# Minibinder design against a Cyclobacteriaceae thioesterase family protein

Target sequence, possibly a single domain of the protein: MSRIQLQFPEKIAFTTQVAITISDINYGGHLGNDRFLTLMQEARLQWLKLLGYKDEKEVEPPVGIIVADAAIQFKAEVFHGEIITIELGIDGMGGSSFDLYYRLINQQGVEVAIGKTGIVCFNYETRKVARIPESLKAAF

Starting minibinder, 92 residues: GKEPVVISIDADGDLPAAARRALAAAQELLGDLHNYGPVLLIPNKPIAEIDPELYEEIKRSHAEAAESVPGARIFQFKDGELREVSAEEIAS

Predicted complex (target, then binder):
Amino acid sequence: MSRIQLQFPEKIAFTTQVAITISDINYGGHLGNDRFLTLMQEARLQWLKLLGYKDEKEVEPPVGIIVADAAIQFKAEVFHGEIITIELGIDGMGGSSFDLYYRLINQQGVEVAIGKTGIVCFNYETRKVARIPESLKAAF
Amino acid sequence: GKEPVVISIDADGDLPAAARRALAAAQELLGDLHNYGPVLLIPNKPIAEIDPELYEEIKRSHAEAAESVPGARIFQFKDGELREVSAEEIAS
């Protein structure tokens, strides 16, 4: 499958909702395109916390994760006061890396964006790539 | 279909922060990005020069983006500025 085509995987690993506040709105009156990455990160952090991890740097200390790349297909504008459902999916698992997919859906059921982040597990103490912790694989 | 956008990001380690700045710059330059196809945000340098595995992951991602994005508009984000470039420029 082409890397340019973003298709959410079959399994939903995690779902959350976030409210769009005034601080998320750009001069044009809608959610800034950069803020989609912030929403994706928020969902990712909530997922890690649900699994019992402190944050992205402390998944299994000293092992955490690094975002190695990202992709977004923007589909619709998002406005102040909307509540966005964010679904996370996991695919592309290697020994040290995996892909997280993000499906963003408004309250009318409209997919407003689909995103992907390439994730690499990283030892922050040695500053080297690390294998995906077994505890994290259990969530896959 | 809508034109894909590839943004090659000159970032030293914190790709998410640089990617947010690159998207803001792209929106300012191109207008609303929902008028385009997928936007790819890829690093243009090895992030961890002492870790060959991370370097190869970044390099693989960059090469795949360059090969799989026919008809894309391609940009470099460097020093806070977005500049349209050719595929040859980001491959080198």

The site spanned the target's helical residues N33 to T38, its strand from I66 to F74, an N-terminal loop around I4, and a patch including V120, F122 and V129. The binder's first helix lay against the helical residues, and its second strand paired with the target strand through backbone hydrogen bonds. All structures and outcomes here were computed, with none measured in an experiment.

## The first helix and the paired strand

Round 1 made A19L and L33T in the starting design, and predicted affinity was far lower. Binder L33 had packed on target N33 and F74 and formed a backbone hydrogen bond to N33; threonine kept only F74. L19 merely grazed the target, while binder P16 lost target V67, so added bulk may have disturbed the helix.

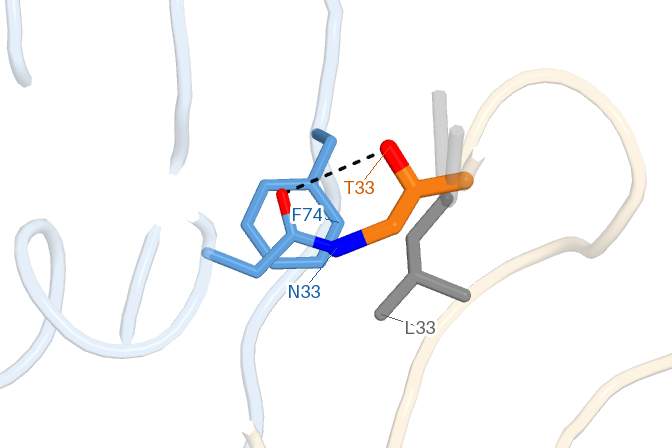
L33T beside target N33 and F74, with the old side chain gray, the new one orange and target residues blue. Only one of the repeated predictions is pictured each time, with dashes for its possible hydrogen bonds; some don't hold up in repeat predictions, and the text doesn't count them.

With A19W, L33H and L40Y in round 2, the modelled interface deteriorated. W19 reached target V67 to A70, and Y40 kept leucine's partners. H33 still packed on target N33 and F74 but lacked the backbone hydrogen bond. As in round 1, enlarging position 19 coincided with lost contacts at binder positions 4, 15 and 16.

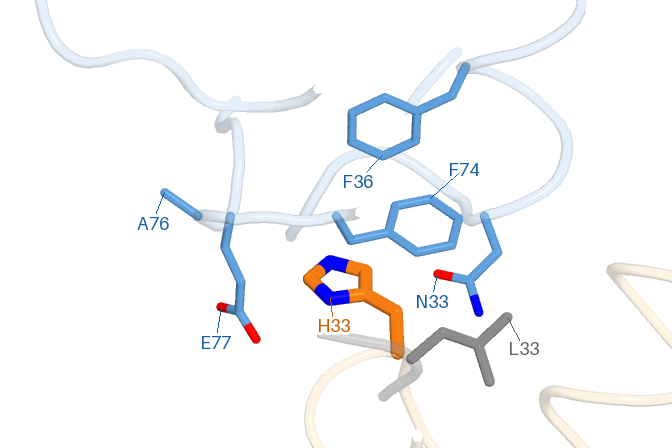
L33H with target N33, F36, F74, A76 and E77.

Round 3 combined P38L with S61A and was predicted to bind worse. L38 added target L6 to proline's contacts with I4 and Q73, while position 61 stayed off the interface. Nearby, binder Y36 lost its backbone hydrogen bond to target Q73, which may have outweighed the extra packing.

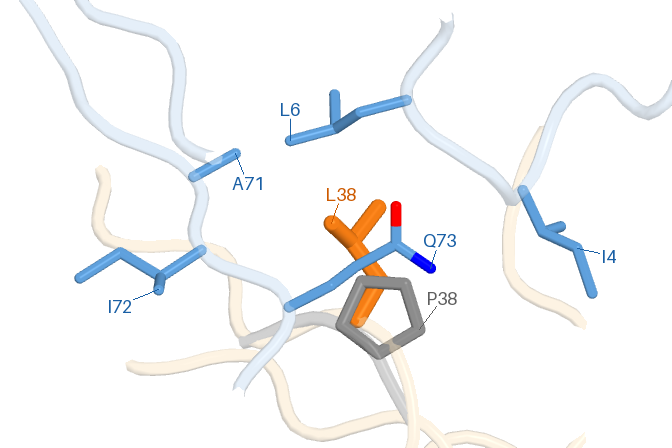
P38L with target I4, L6 and A71 to Q73.

In round 4, L15F, P16V and P46F made the modelled interaction stronger, and this design became the running best. Binder P46 had made no steady contact, whereas F46 packed on target I66, F122 and R127, a largely nonpolar surface suited to an aromatic ring. F15 kept target V67 and D69 but lost A68, and V16 gave up packing on V67. Binder R20 also gained a salt bridge to target D34. No replacement could be credited alone.

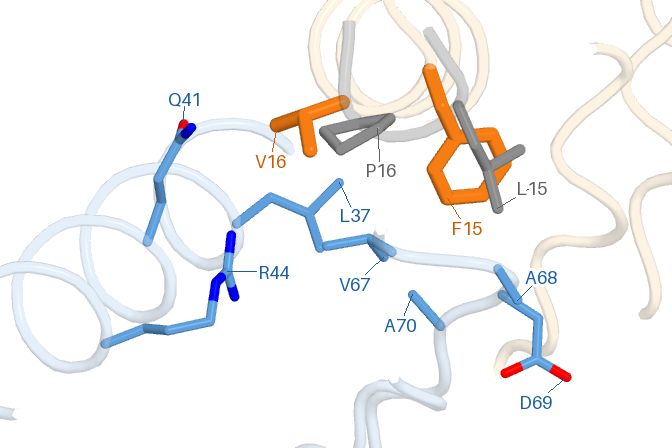
L15F and P16V with target L37, Q41, R44 and V67 to A70.

Q27G and I42V, in round 5, left predicted affinity about the same. Glycine removed the hydrogen bonds from binder Q27 to target N33, and position 42 lost a faint contact with target D69. Those bonds appeared dispensable, though a new salt bridge from binder E64 to target R3 may have compensated.

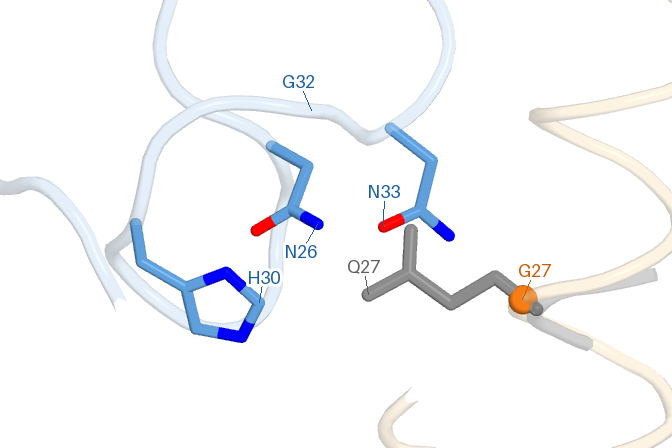
Q27G with target N26, H30, G32 and N33.

Round 6 brought L41V and I42M, with little change in the modelled interface. V41 lost leucine's packing on target A70 but kept the backbone hydrogen bond, which does not require a long side chain. M42 made no steady contact.

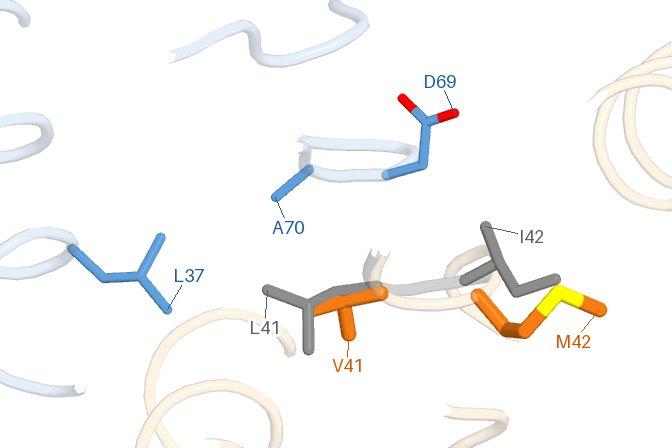
L41V and I42M with target L37, D69 and A70.

The round 7 set, F15W, L41G and L54P, was expected to reduce affinity sharply. G41 lost both the packing and the backbone bond with target A70, and W15 exchanged target D69 for A70. P54 lost a light contact with target V120. Glycine favors strands poorly and proline disrupts helices, so either could have unsettled the binder.

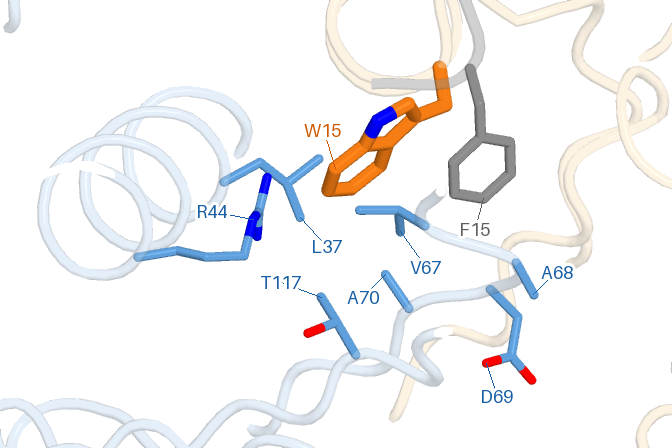
F15W with target L37, R44, V67 to A70 and T117.

## The helical contacts and their neighbors

Predicted affinity was lower in round 8, after V16D, Q27L and I50S. D16 formed a salt bridge with target R44 but also sat near the like charge of target E56. L27 could not reproduce glutamine's hydrogen bonds, and S50 only brushed target F122 and V129, where isoleucine had packed. Binder R20 also lost its bridge to target D34. The new ion pair apparently did not cover these costs.

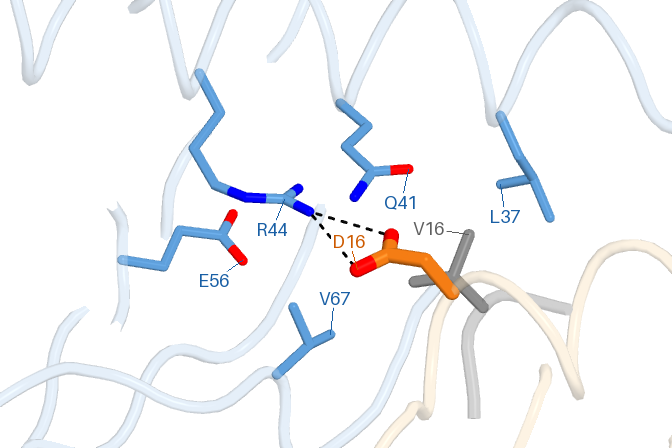
V16D with target L37, Q41, R44, E56 and V67.

Round 9 introduced I42V, A65I and V69R, and the modelled interaction held steady. Binder positions 65 and 69 packed on target I4 before and after, suggesting room for varied side chains there. Binder R20 again lost its salt bridge, this time without an overall penalty.

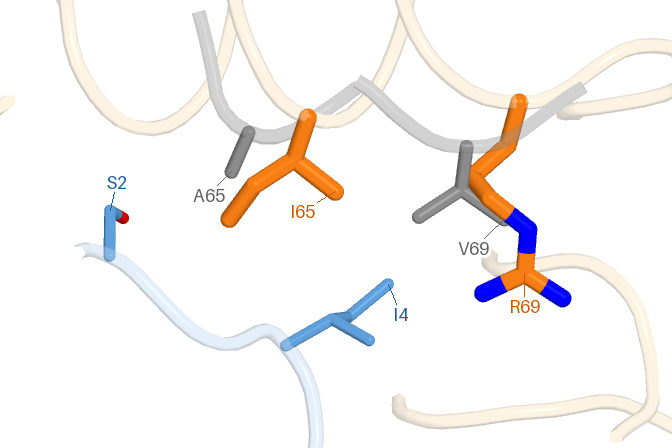
A65I and V69R with target S2 and I4.

F15L and L41I had no clear effect on predicted affinity in round 10. Leucine at 15 contacted target V67 and D69 just as phenylalanine had, so the ring seemed unnecessary. The binder shifted, and I41 lost the backbone bond to target A70, while binder P38 and V39 gained packing on target F74 and Q73.

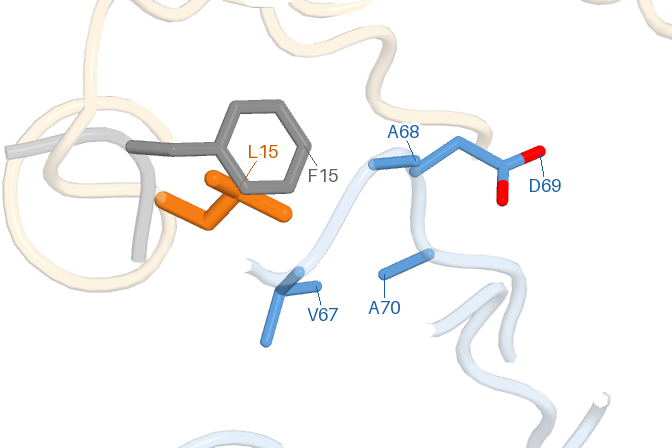
F15L with target V67 to A70.

Round 11, with R20W, A24L and I50V, gave a weaker modelled interaction. Binder R20 had formed a salt bridge with target D34, hydrogen-bonded to T38 and packed on L37. Tryptophan retained only packing and a hydrogen bond with D34. L24 and V50 kept their predecessors' partners. Two bulky residues beside an acidic side chain may have fitted poorly, and binder N44 also lost its bond to the backbone of target V67.

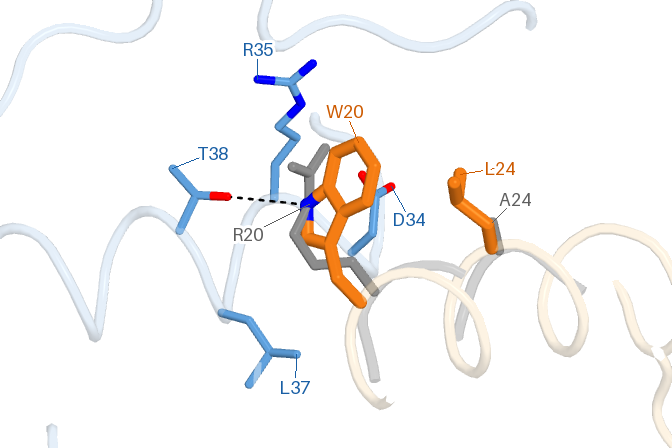
R20W and A24L with target D34, R35, L37 and T38.

After F46Y and I50T in round 12, predicted affinity was essentially unchanged. Both more polar side chains lost steady contact with the target, including F122, while binder E53 picked up target V129. The contacts did not explain why this cost so little, and the result cautioned against crediting round 4 to F46 alone.

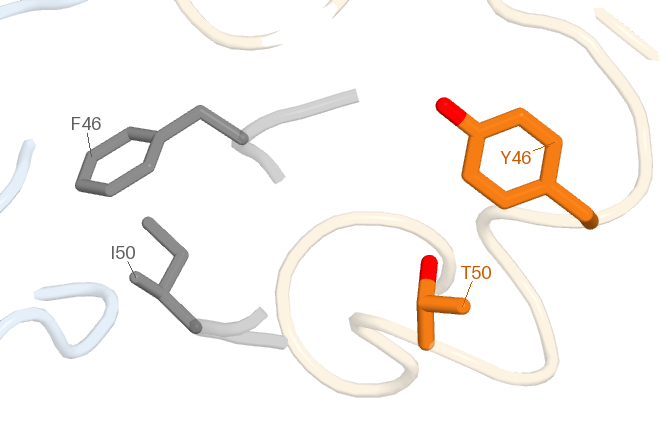
F46Y and I50T, with the old binder laid onto the new pose and no target residue close enough to draw.

## The strand and its flanking helices

Round 13 tried L23H, L33M and L40E, and the modelled interface was about as good as before. H23 kept only target N33 from leucine's broad contacts, and M33 disengaged. The binder moved, however: E40 formed a backbone bond with target I72, and binder P38 formed one with target F74. This altered strand pairing may have offset the lost packing.

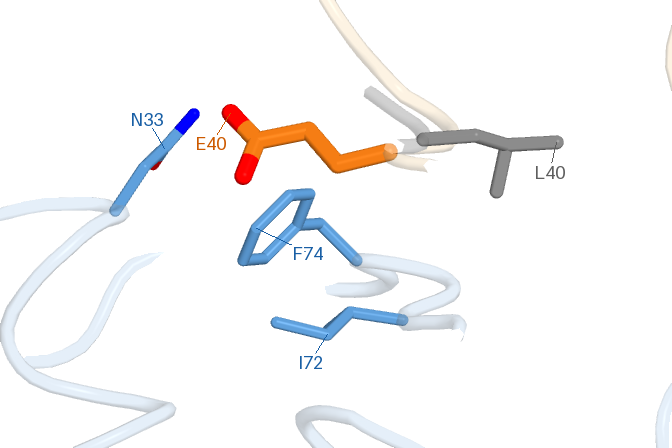
L40E with target N33, I72 and F74, the old binder laid onto the new pose.

Next, round 14 paired N44H with I47L, leaving predicted affinity much as it was. Binder N44 had hydrogen-bonded to the backbone of target V67 and A68, whereas histidine made no steady contact. L47 preserved the packing on target A68. The contacts offered no clear reason why losing those bonds was tolerated.

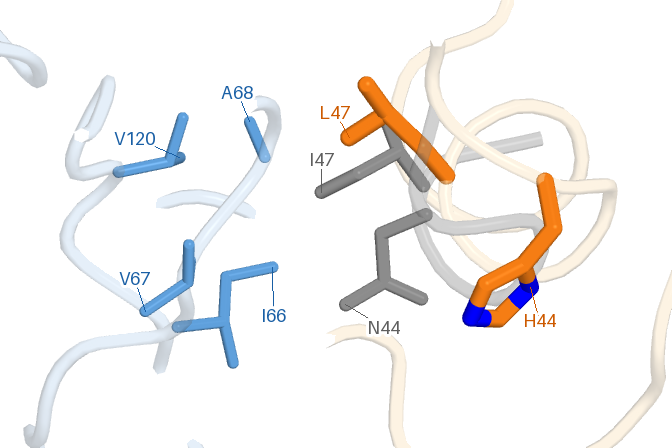
N44H and I47L with target I66, V67, A68 and V120.

The round 15 design carried P38L and Y55D and was predicted to bind better, becoming the running best. The binder shifted, and L38 left target I4 and Q73 to pack on F74 and form a backbone hydrogen bond with it. Unlike proline, leucine has a backbone NH available for strand pairing. Binder V16 gained target D34 and L37, while position 55 made no steady contact before or after. P38L had been part of the weaker round 3 design, so any benefit probably depended on its companions and the new pose.

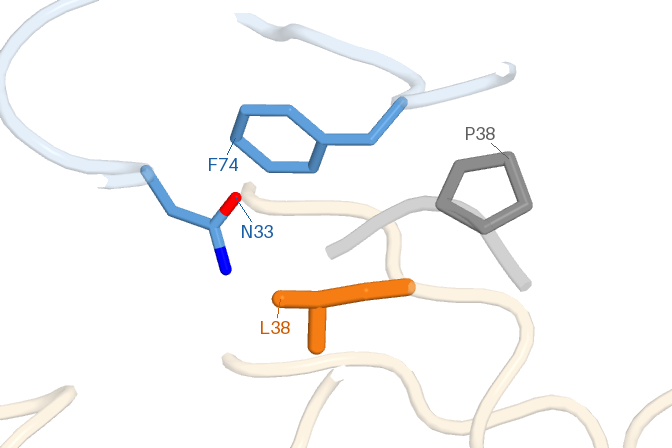
P38L with target N33 and F74, the old binder laid onto the new pose.

I47F and L54M followed in round 16, and the modelled interface deteriorated. F47 moved from target A68 to I66, and M54 packed on target V120 and V129, where leucine had only skimmed A68 and V120. The pose changed too, suggesting that the added contacts came at the expense of overall fit.

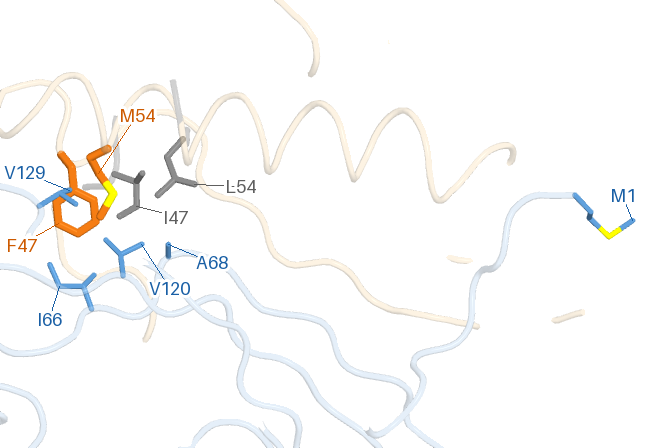
I47F and L54M with target M1, I66, A68, V120 and V129.

For round 17, L23Q, L54F and E64D produced little difference in the modelled interaction. Q23 lost packing on target D34 but hydrogen-bonded to the side chain and backbone of N33, a natural match between amides. F54 packed on target A68, and the shorter D64 lost target R3. Gains and losses may have balanced.

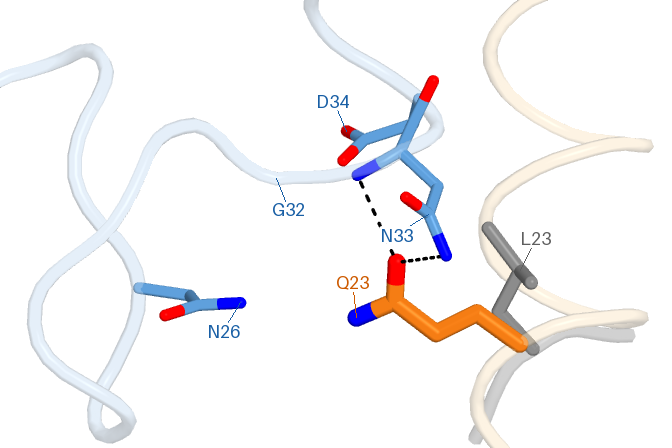
L23Q with target N26, G32, N33 and D34.

Round 18 made R20K and F46Y, and predicted affinity stayed level. Lysine packed on target D34 without the salt bridge, but also avoided arginine's close approach to positively charged target R35. Y46 lost target I66 and F122, again with no evident overall cost.

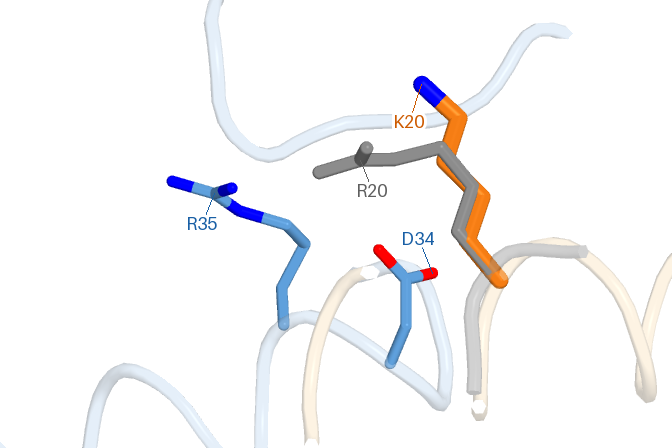
R20K with target D34 and R35.

In round 19, L23M and L54A left the modelled interaction much weaker. M23 extended leucine's contacts with target N33 and D34 to L37, I72 and F74, and A54 packed on target V129. The binder shifted, with F15 losing target A70 and V16 losing D34 and L37. The wider reach of methionine, or the loss of bulk at 54, may have undone the arrangement reached in round 15.

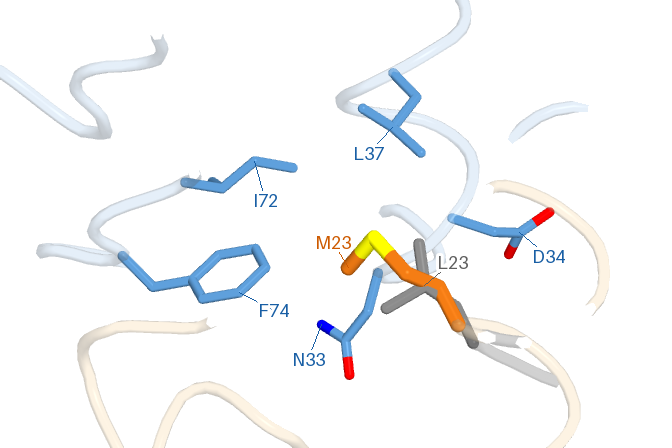
L23M with target N33, D34, L37, I72 and F74, the old binder laid onto the new pose.

## The overall best design

The round 15 design was the overall best, carrying L15F, P16V, P38L, P46F and Y55D. Its predicted affinity was far higher than the starting design's, and its interface was modelled with confidence.

Final sequence: GKEPVVISIDADGDFVAAARRALAAAQELLGDLHNYGLVLLIPNKFIAEIDPELDEEIKRSHAEAAESVPGARIFQFKDGELREVSAEEIAS

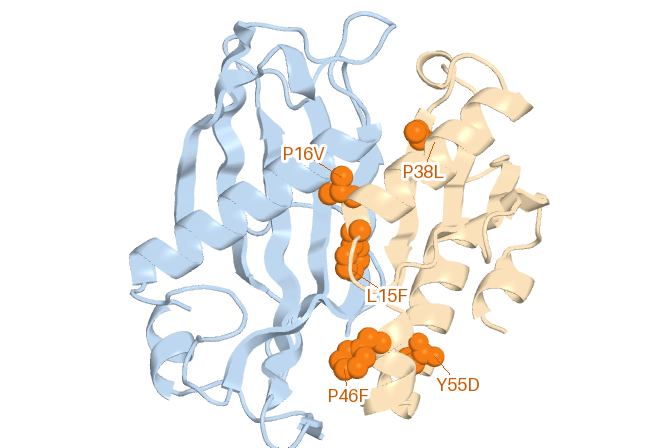
The whole final complex, with the target pale blue, the binder pale orange and side chains that differ from the start as orange spheres.

## What this target wants from a binder

The predictions favored an extended strand pairing, with binder L38, L40, I42 and N44 bonded to the backbone of target F74, I72, A70 and A68. Nonpolar side chains at 38, 40 and 42 added packing on target F74, I72, A70 and L37.

On the first helix, the favored design placed a hydrophobic residue at 15 against target V67 and D69, valine at 16 against L37, and alanine at 19. Arginine or lysine at 20 suited target D34, and leucine or glutamine at 23 suited N33. Binder F46 and I50 covered target F122, I47 and I58 met A68, and H62 and A65 met I4. The salt bridge and the F122 packing could each be lost without a clear predicted penalty.

The predictions disfavored designs with bulk at 19 or 47, large hydrophobic residues at both 20 and 24, aspartate at 16, glycine at 41, methionine at 23, or proline, alanine or methionine at 54. Each was tested alongside other replacements, so these cautions remain inferences. Extra side-chain contacts often accompanied lower predicted affinity, so the predictions favored a good fit of the strand and helices together over the reach of any one residue.